# Nanobody substitutions against GTP-dependent dephospho-CoA kinase

The nanobody in this study covers a surface of helices, strands and loops on GTP-dependent dephospho-CoA kinase from Methanosarcina mazei. Hydrophobic side chains lie there among charged residues and exposed backbone groups.

Target sequence: MSVHIELPRELRPLMKKPLGILYRGKGRDTIEKFAGELSSPTKLISVGDVTTFHLLEAGIIPDICIVDDRTKRKPVSSDVSVRNRDKVYEEVSVDNPAGIITDELIRTLCEAFASEKLLRIFVRGEEDLATLPVILLAPPGSVVLYGQPDEGVVFVEVTEKKKEEIRALFEKLISKNQNNELDKIRRILDGHKDN

Starting nanobody: QVQLVESGGALVQPGGSLRLSCAASGFTSSIDEIRWYRQAPGKEREWVAGIKMRGGKTSYEDSVEGRFTISRDDARNTVYLQMNSLKPEDTAVYYCAAIVADPNPDPYLYWGQGTQVTVSS

The predicted pose of the binder on its target:
């Protein structure tokens, strides 16, 4: 039986506010506005297909990229294109329906942050909501990048202050969905931040 | 179009030192990271060390940390692996590899041809 955190309707307007610094612009040019601040993040995480694409255009590979499952394609290998080449990302798929943060997503993120491998997470559903548990679970000093539709890219430096801000939002969500399985998720999110 | 040329492999005595070079050419602005891997006979290829092109952050596999140092010379587009206190278990073919940020169709790891390091008394 799956355990979920539902985002209450009264809290949804809070999710429209940028969680970090908004760099306005389009495409690679927006990435270049903050690329100098990406010299040594503990982990670099991108959320969203467009943001990930533009990072790659700028020569930047996130440690973890979280993208829509509908972009999942197996490259067609040919002898010409694969000579002396291998894949970079390990890949995993998870369910995260709209308005929900699943325990599957949270556990996948925990495993991703424990790994030194580069990981691409395909989300069936709404990948934007992954930004919240990413901030809570990422090591301090990490950077999370996500797109703000029609505005630009949001740059989130993962600090204890930022984690406290996001944790307060999660406490509101958990209090409205009380049960034993949600208490396990709360402890994972609280304990992972101490690593 | 990325190309990597390793050099510097040799026979050395235990406790000795050796420096490997990896010269990069082609689409070097698309390279996110240069890594060294090694493969001993009959074993799987294993990661040894890496250096990020943006910012110069280095990382090492546990068994070589403190003995091996990865570095780069931006002017020559060359990455080095300085190997000190060499042990017989360091004997392997050493490969330079580039992680290339290509949005189409996908990022890839490009392998050099390898250079032989032999540590023998």
């Amino acid at each position: 039986m799956s355990v979920h955190i539902e985002l209450p309707r009264e809290l949804r307007p809070l999710m429209k506010k940028p969680l970090g610094i908004l760099y306005r612009g389009k495409g690679r040019d927006t990435i270049e506005k903050f690329a100098g601040e990406l010299s040594s993040p503990t982990k670099l995480i991108s959320v969203g297909d467009v943001t990930t694409f533009h990072l790659l255009e700028a020569g930047i590979i996130p440690d973890i990229c979280i993208v829509d499952d509908r972009t999942k394609r197996k490259p067609v290998s040919s002898d010409v294109s694969v000579r002396n080449r291998d894949k970079v990302y390990e890949e995993v798929s998870v369910d995260n329906p709209a308005g929900i943060i699943t325990d599957e997503l949270i556990r996948t993120l925990c495993e991703a942050f424990a790994s030194e491998k580069l990981l691409r997470i395909f989300v069936r559903g709404e990948e934007d909501l992954a930004t919240l548990p990413v901030i809570l679970l990422a090591p301090p000093g990490s950077v999370v990048l996500y797109g703000q539709p029609d505005e630009g890219v949001v740059f989130v430096e993962v600090t204890e202050k930022k984690k406290e801000e996001i944790r307060a939002l999660f406490e509101k969500l958990i209090s409205k969905n009380q049960n034993n399985e949600l208490d396990k998720i709360r402890r994972i999110l609280d304990g992972h931040k101490d690593n | 179009q990325v190309q990597l040329v390793e050099s510097g492999g040799a026979l050395v005595q235990p406790g000795g030192s050796l420096r490997l070079s990896c010269a990069a050419s082609g689409f070097t602005s698309s390279i996110d990271e240069i890594r060294w891997y090694r493969q001993a006979p009959g074993k799987e290829r294993e990661w040894v060390a890496g250096i990020k092109m943006r910012g110069g952050k280095t990382s090492y596999e546990d068994s070589v940390e403190g003995r091996f140092t990865i570095s780069r010379d931006d002017a020559r587009n060359t990455v080095y692996l300085q190997m000190n206190s060499l042990k017989p278990e360091d004997t392997a073919v050493y490969y330079c590899a580039a992680i290339v940020a290509d949005p189409n169709p996908d990022p890839y790891l490009y392998w050099g041809q390898g250079t032989q390091v032999t540590v023998s008394s």

Structures and outcomes alike are computed rather than measured, and each binding change reflects how a model rates the predicted interface. Numbering is sequential along each chain, not by an antibody scheme, and residues belong to the nanobody unless assigned to the target. Each mutant is built on and compared with the running best, initially the starting design.

## A101V/Y108V

A101V/Y108V, in CDR3, is predicted to impair binding slightly and is not retained. V101 keeps alanine's contacts with target G59 and I61 but loses target L56. V108 still rests against target R85 but cannot form tyrosine's hydrogen bond. Either loss may contribute.

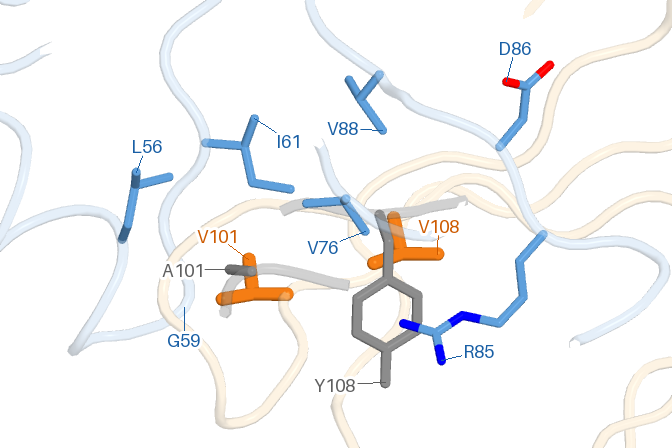
A101V/Y108V near target L56, I61 and R85, with old side chains gray, new ones orange and target residues blue. Each close-up shows one of several predicted models, with close polar atoms joined by dashes; the discussion ignores those that don't recur across predictions.

## R54V/K57L/P107Y

R54V/K57L/P107Y scores far below the starting design. Beforehand, CDR2 residue R54 lies against target A35 and I60, K57 grazes the target loop at S40–T42, and CDR3 residue P107 meets target L56 and V88. The mutant has no reliably modelled position, so contacts cannot identify the cause.

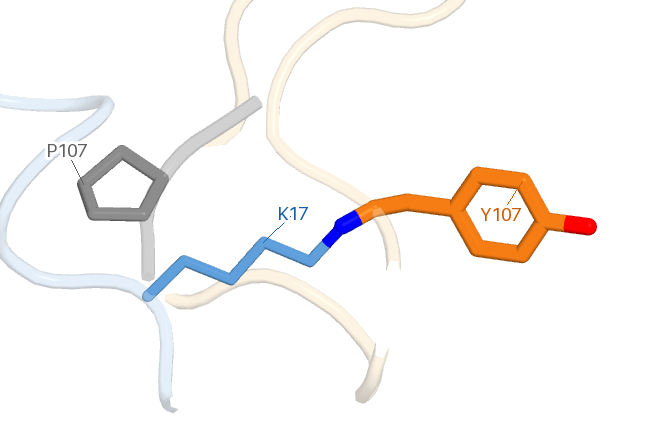
P107Y near target K17, with the previous binder overlaid on the mutant.

## D32F/K57Q

D32F/K57Q is predicted to be tolerated without benefit, leaving the running best unchanged. In CDR1, F32 trades aspartate's hydrogen bond to the target I61 backbone for packing that extends to target I60. Q57 settles against target S40. The gains and losses may roughly cancel.

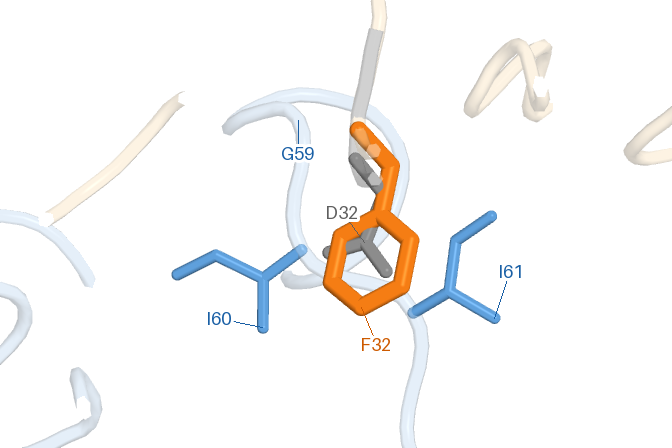
D32F beside target G59, I60 and I61.

## P103A/L109A

P103A/L109A scores about level with the starting design and is set aside. Within CDR3, A103 touches target F53, L56 and E57, as proline does. A109 loses leucine's packing against target D86 but keeps their backbone hydrogen bond, suggesting that a large side chain is unnecessary here.

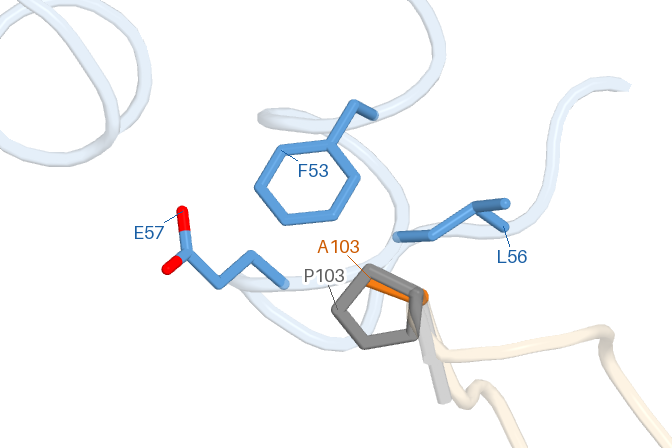
P103A beside target F53, L56 and E57.

## K57G/Y108V

K57G/Y108V leaves predicted binding essentially unchanged and is not kept. G57 replaces lysine's glancing contacts with a backbone hydrogen bond to target S39, perhaps helped by glycine's flexibility. V108 again touches target R85 without hydrogen bonding, so that bond appears dispensable in this setting.

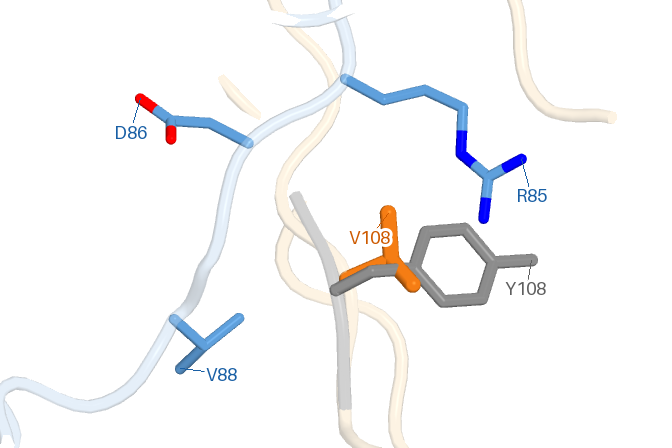
Y108V near target R85, D86 and V88.

## P103S/D106E/Y108V

P103S/D106E/Y108V is predicted to improve binding and becomes the running best. S103 gives up proline's contacts with the target helix at F53–E57, and V108 stays against target R85. E106 preserves the salt bridge to target R120 while avoiding aspartate's close approach to target E91, so its longer side chain may ease repulsion.

Elsewhere, R35 and W47 engage target E116, and K52 pairs with target D63. These contacts also arise with A101V/Y108V, however, and cannot alone explain the gain.

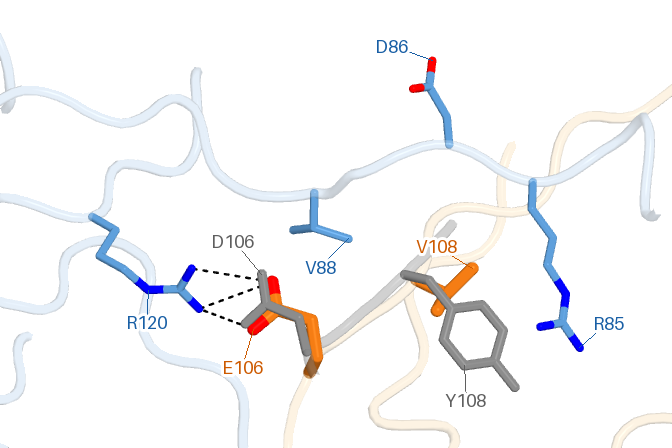
Y108V and D106E near target R85, D86, V88 and R120.

## D32M/P105K/L109N

D32M/P105K/L109N is predicted to be damaging and is dropped. M32 extends its contacts from target I61 to L56 and G59, while K105 in CDR3 touches target F53 as proline does. N109 adds hydrogen bonds to target D86 and the target K87 backbone. However, the contacts of R35 and W47 with target E116 disappear, as does the K52 salt bridge to target D63. These losses may outweigh the local gains.

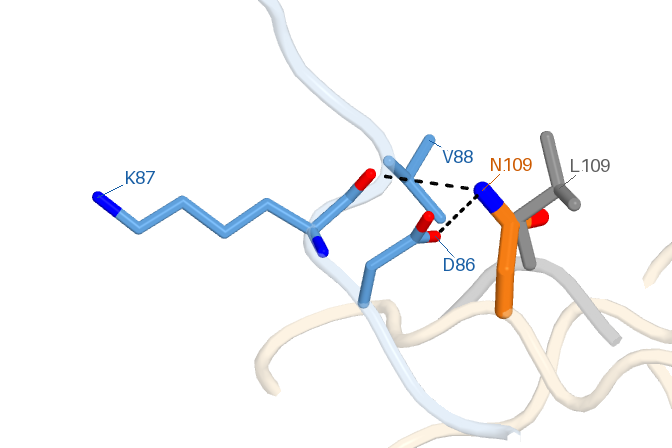
L109N beside target D86, K87 and V88.

## R54V/V100M/E106W

R54V/V100M/E106W is predicted to impair binding severely, and the running best stands. The substitutions remove the arginine lying against target L38 and the glutamate paired with target R120, while V100 in CDR3 only brushes target I61 beforehand. Losing either charged residue could matter, but the mutant's placement is too uncertain to tell.

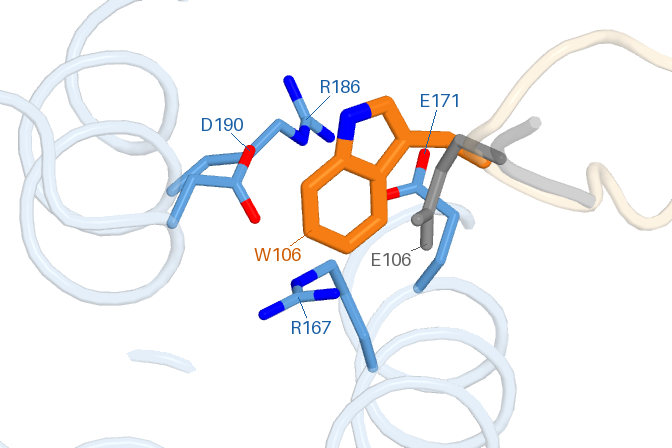
E106W near target R167, E171, R186 and D190, with the previous binder overlaid on the mutant.

## R54M/G55H/V100Y

R54M/G55H/V100Y scores far below the running best and is discarded. R54 is again replaced, and rings arrive where G55 skims target S39 and S40 and V100 skims target I61. Crowding or lost CDR2 flexibility is plausible, although no dependable complex is available to show either.

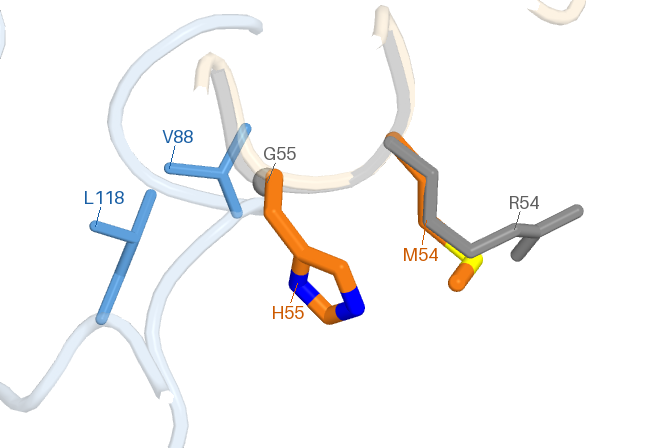
R54M and G55H near target V88 and L118, with the previous binder overlaid on the mutant.

## A101V/L109A

A101V/L109A is predicted to be slightly advantageous and is carried forward. V101 now reaches target L56 as well as G59 and I61, and P105 gains contact with target E57. A109 sheds its packing but retains the backbone bond to target D86. Valine may fill the hydrophobic patch better, although it misses target L56 in A101V/Y108V, so any benefit seems to depend on context.

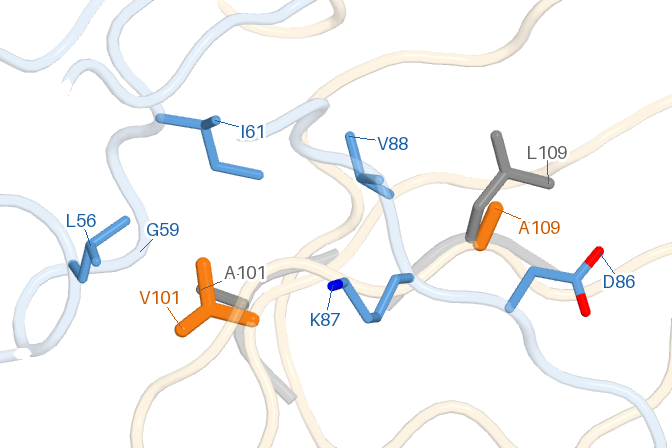
A101V/L109A near target L56, G59, I61 and D86.

## K57L/P105I/A109S

K57L/P105I/A109S is predicted to be strongly damaging and is not retained. In the running best, K57 meets target P41 and T42, P105 covers target F53, L56 and E57, and A109 bonds to the target D86 backbone. The mutant cannot be placed with confidence, leaving the decline unexplained. Both K57L mutants fare badly, but neither isolates that substitution.

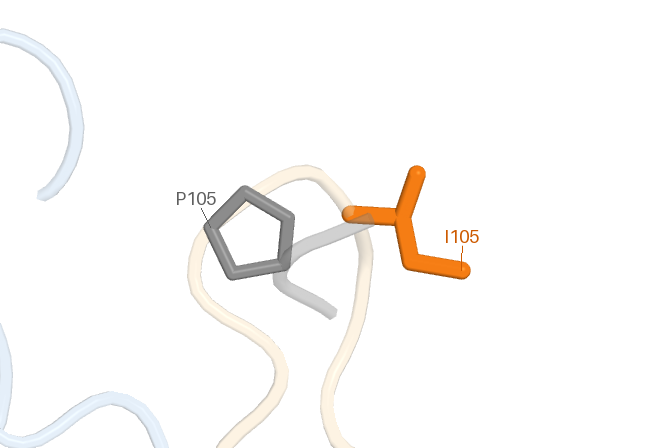
P105I with the previous binder overlaid on the mutant and no target residue close enough to be drawn.

## D32R/R54G/A109P

D32R/R54G/A109P scores far below the running best, which stays in place. The nanobody shifts on the target. R32 keeps contact with target I61 and bonds to the target G59 backbone, but G54 loses target L38 and scarcely reaches target S39. P109 touches target D86 and V88 but loses the backbone hydrogen bond, consistent with proline's missing amide hydrogen. Either loss could contribute to the shift.

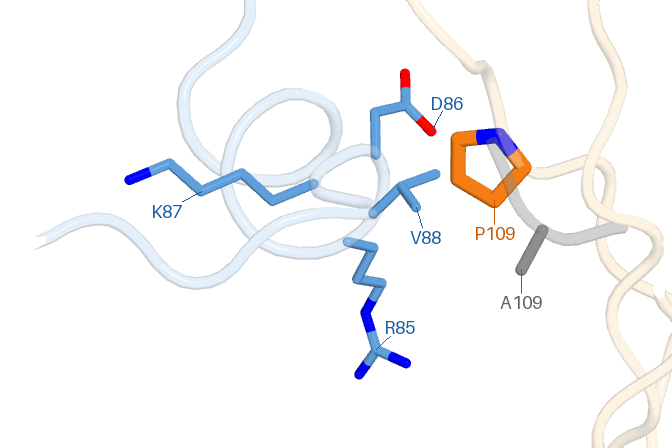
A109P beside target R85, D86, K87 and V88.

## E33R/K57Y/P105L

E33R/K57Y/P105L is predicted to improve binding and becomes the running best. In CDR1, E33 has no stable target contact, whereas R33 forms a salt bridge with target D63, bonds to the target I61 backbone and lies against target L118. D32 also regains its bond to that backbone. Y57 keeps target T42 but loses P41, and L105 keeps target F53 and L56 but loses E57. Charge reversal beside a target aspartate is an attractive explanation, though it is not tested alone.

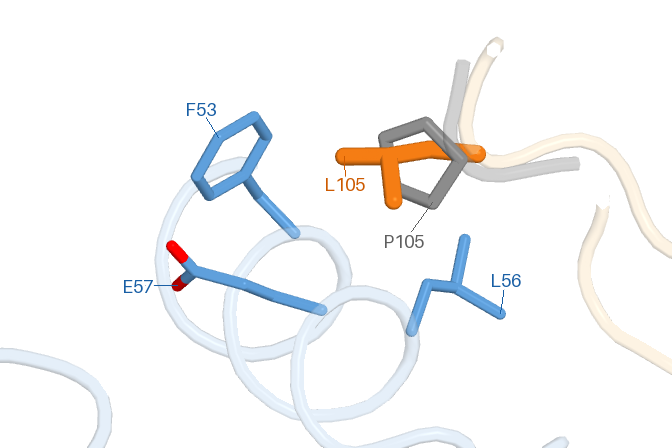
P105L beside target F53, L56 and E57.

## E106D/P107W

E106D/P107W scores below the running best and is not adopted. D106 keeps the salt bridge to target R120 and exchanges target R73 for R85. W107 extends beyond proline's contacts with target L56, I61 and Y89 to residues including target P62, C65 and L118. Yet its backbone bond to target V88 is lost, along with that of A109 to target D86. The broader packing may come at the cost of backbone alignment.

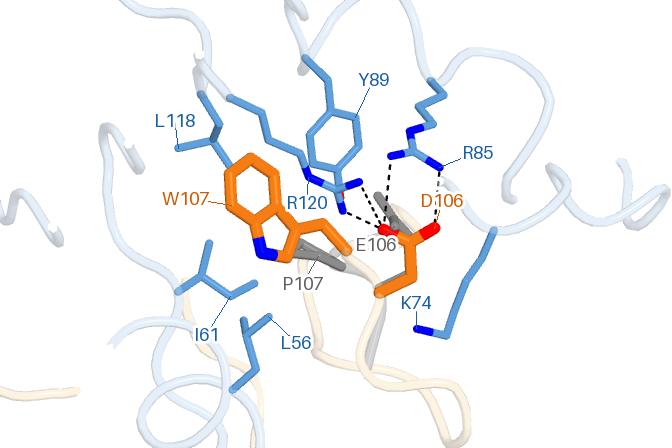
E106D/P107W near target L56, I61, R85, Y89, L118 and R120.

## The resulting design and its interface

The overall best is the E33R/K57Y/P105L mutant, whose predicted binding is far better than that of the starting design. Its full set of substitutions is E33R/K57Y/A101V/P103S/P105L/D106E/Y108V/L109A.

Final nanobody: QVQLVESGGALVQPGGSLRLSCAASGFTSSIDRIRWYRQAPGKEREWVAGIKMRGGYTSYEDSVEGRFTISRDDARNTVYLQMNSLKPEDTAVYYCAAIVVDSNLEPVAYWGQGTQVTVSS

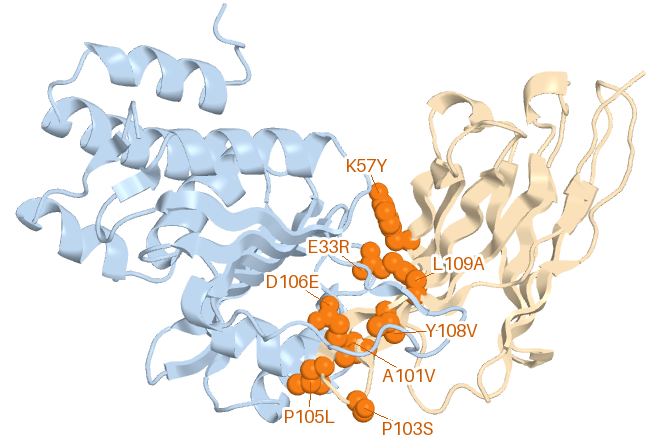
The whole final complex, with the target pale blue, the nanobody pale orange and side chains that differ from the start as orange spheres.

The predictions favor a CDR3 that pairs backbone to backbone with the target: P107 with target V88 and A109 with target D86, continued by framework W111 with target N84. Moderately sized nonpolar side chains, V101, L105 and P107, cover the patch formed by target F53, L56 and I61. Valine suffices at position 108 and alanine at 109.

Around this core, the favored design matches the target's charges. R33 and K52 face target D63, R35 faces target E116, D102 meets target R85, and E106 meets target R73 and R120.

The predictions also argue for keeping R54 against target L38 and I60, since every mutant replacing it scores far lower, although each carries other substitutions. With the same caveat, they discourage leucine at 57, larger residues at 100, aromatic residues at 107 and proline at 109. Extra packing appears to be a poor trade when it displaces backbone hydrogen bonds or the surrounding charge pairs.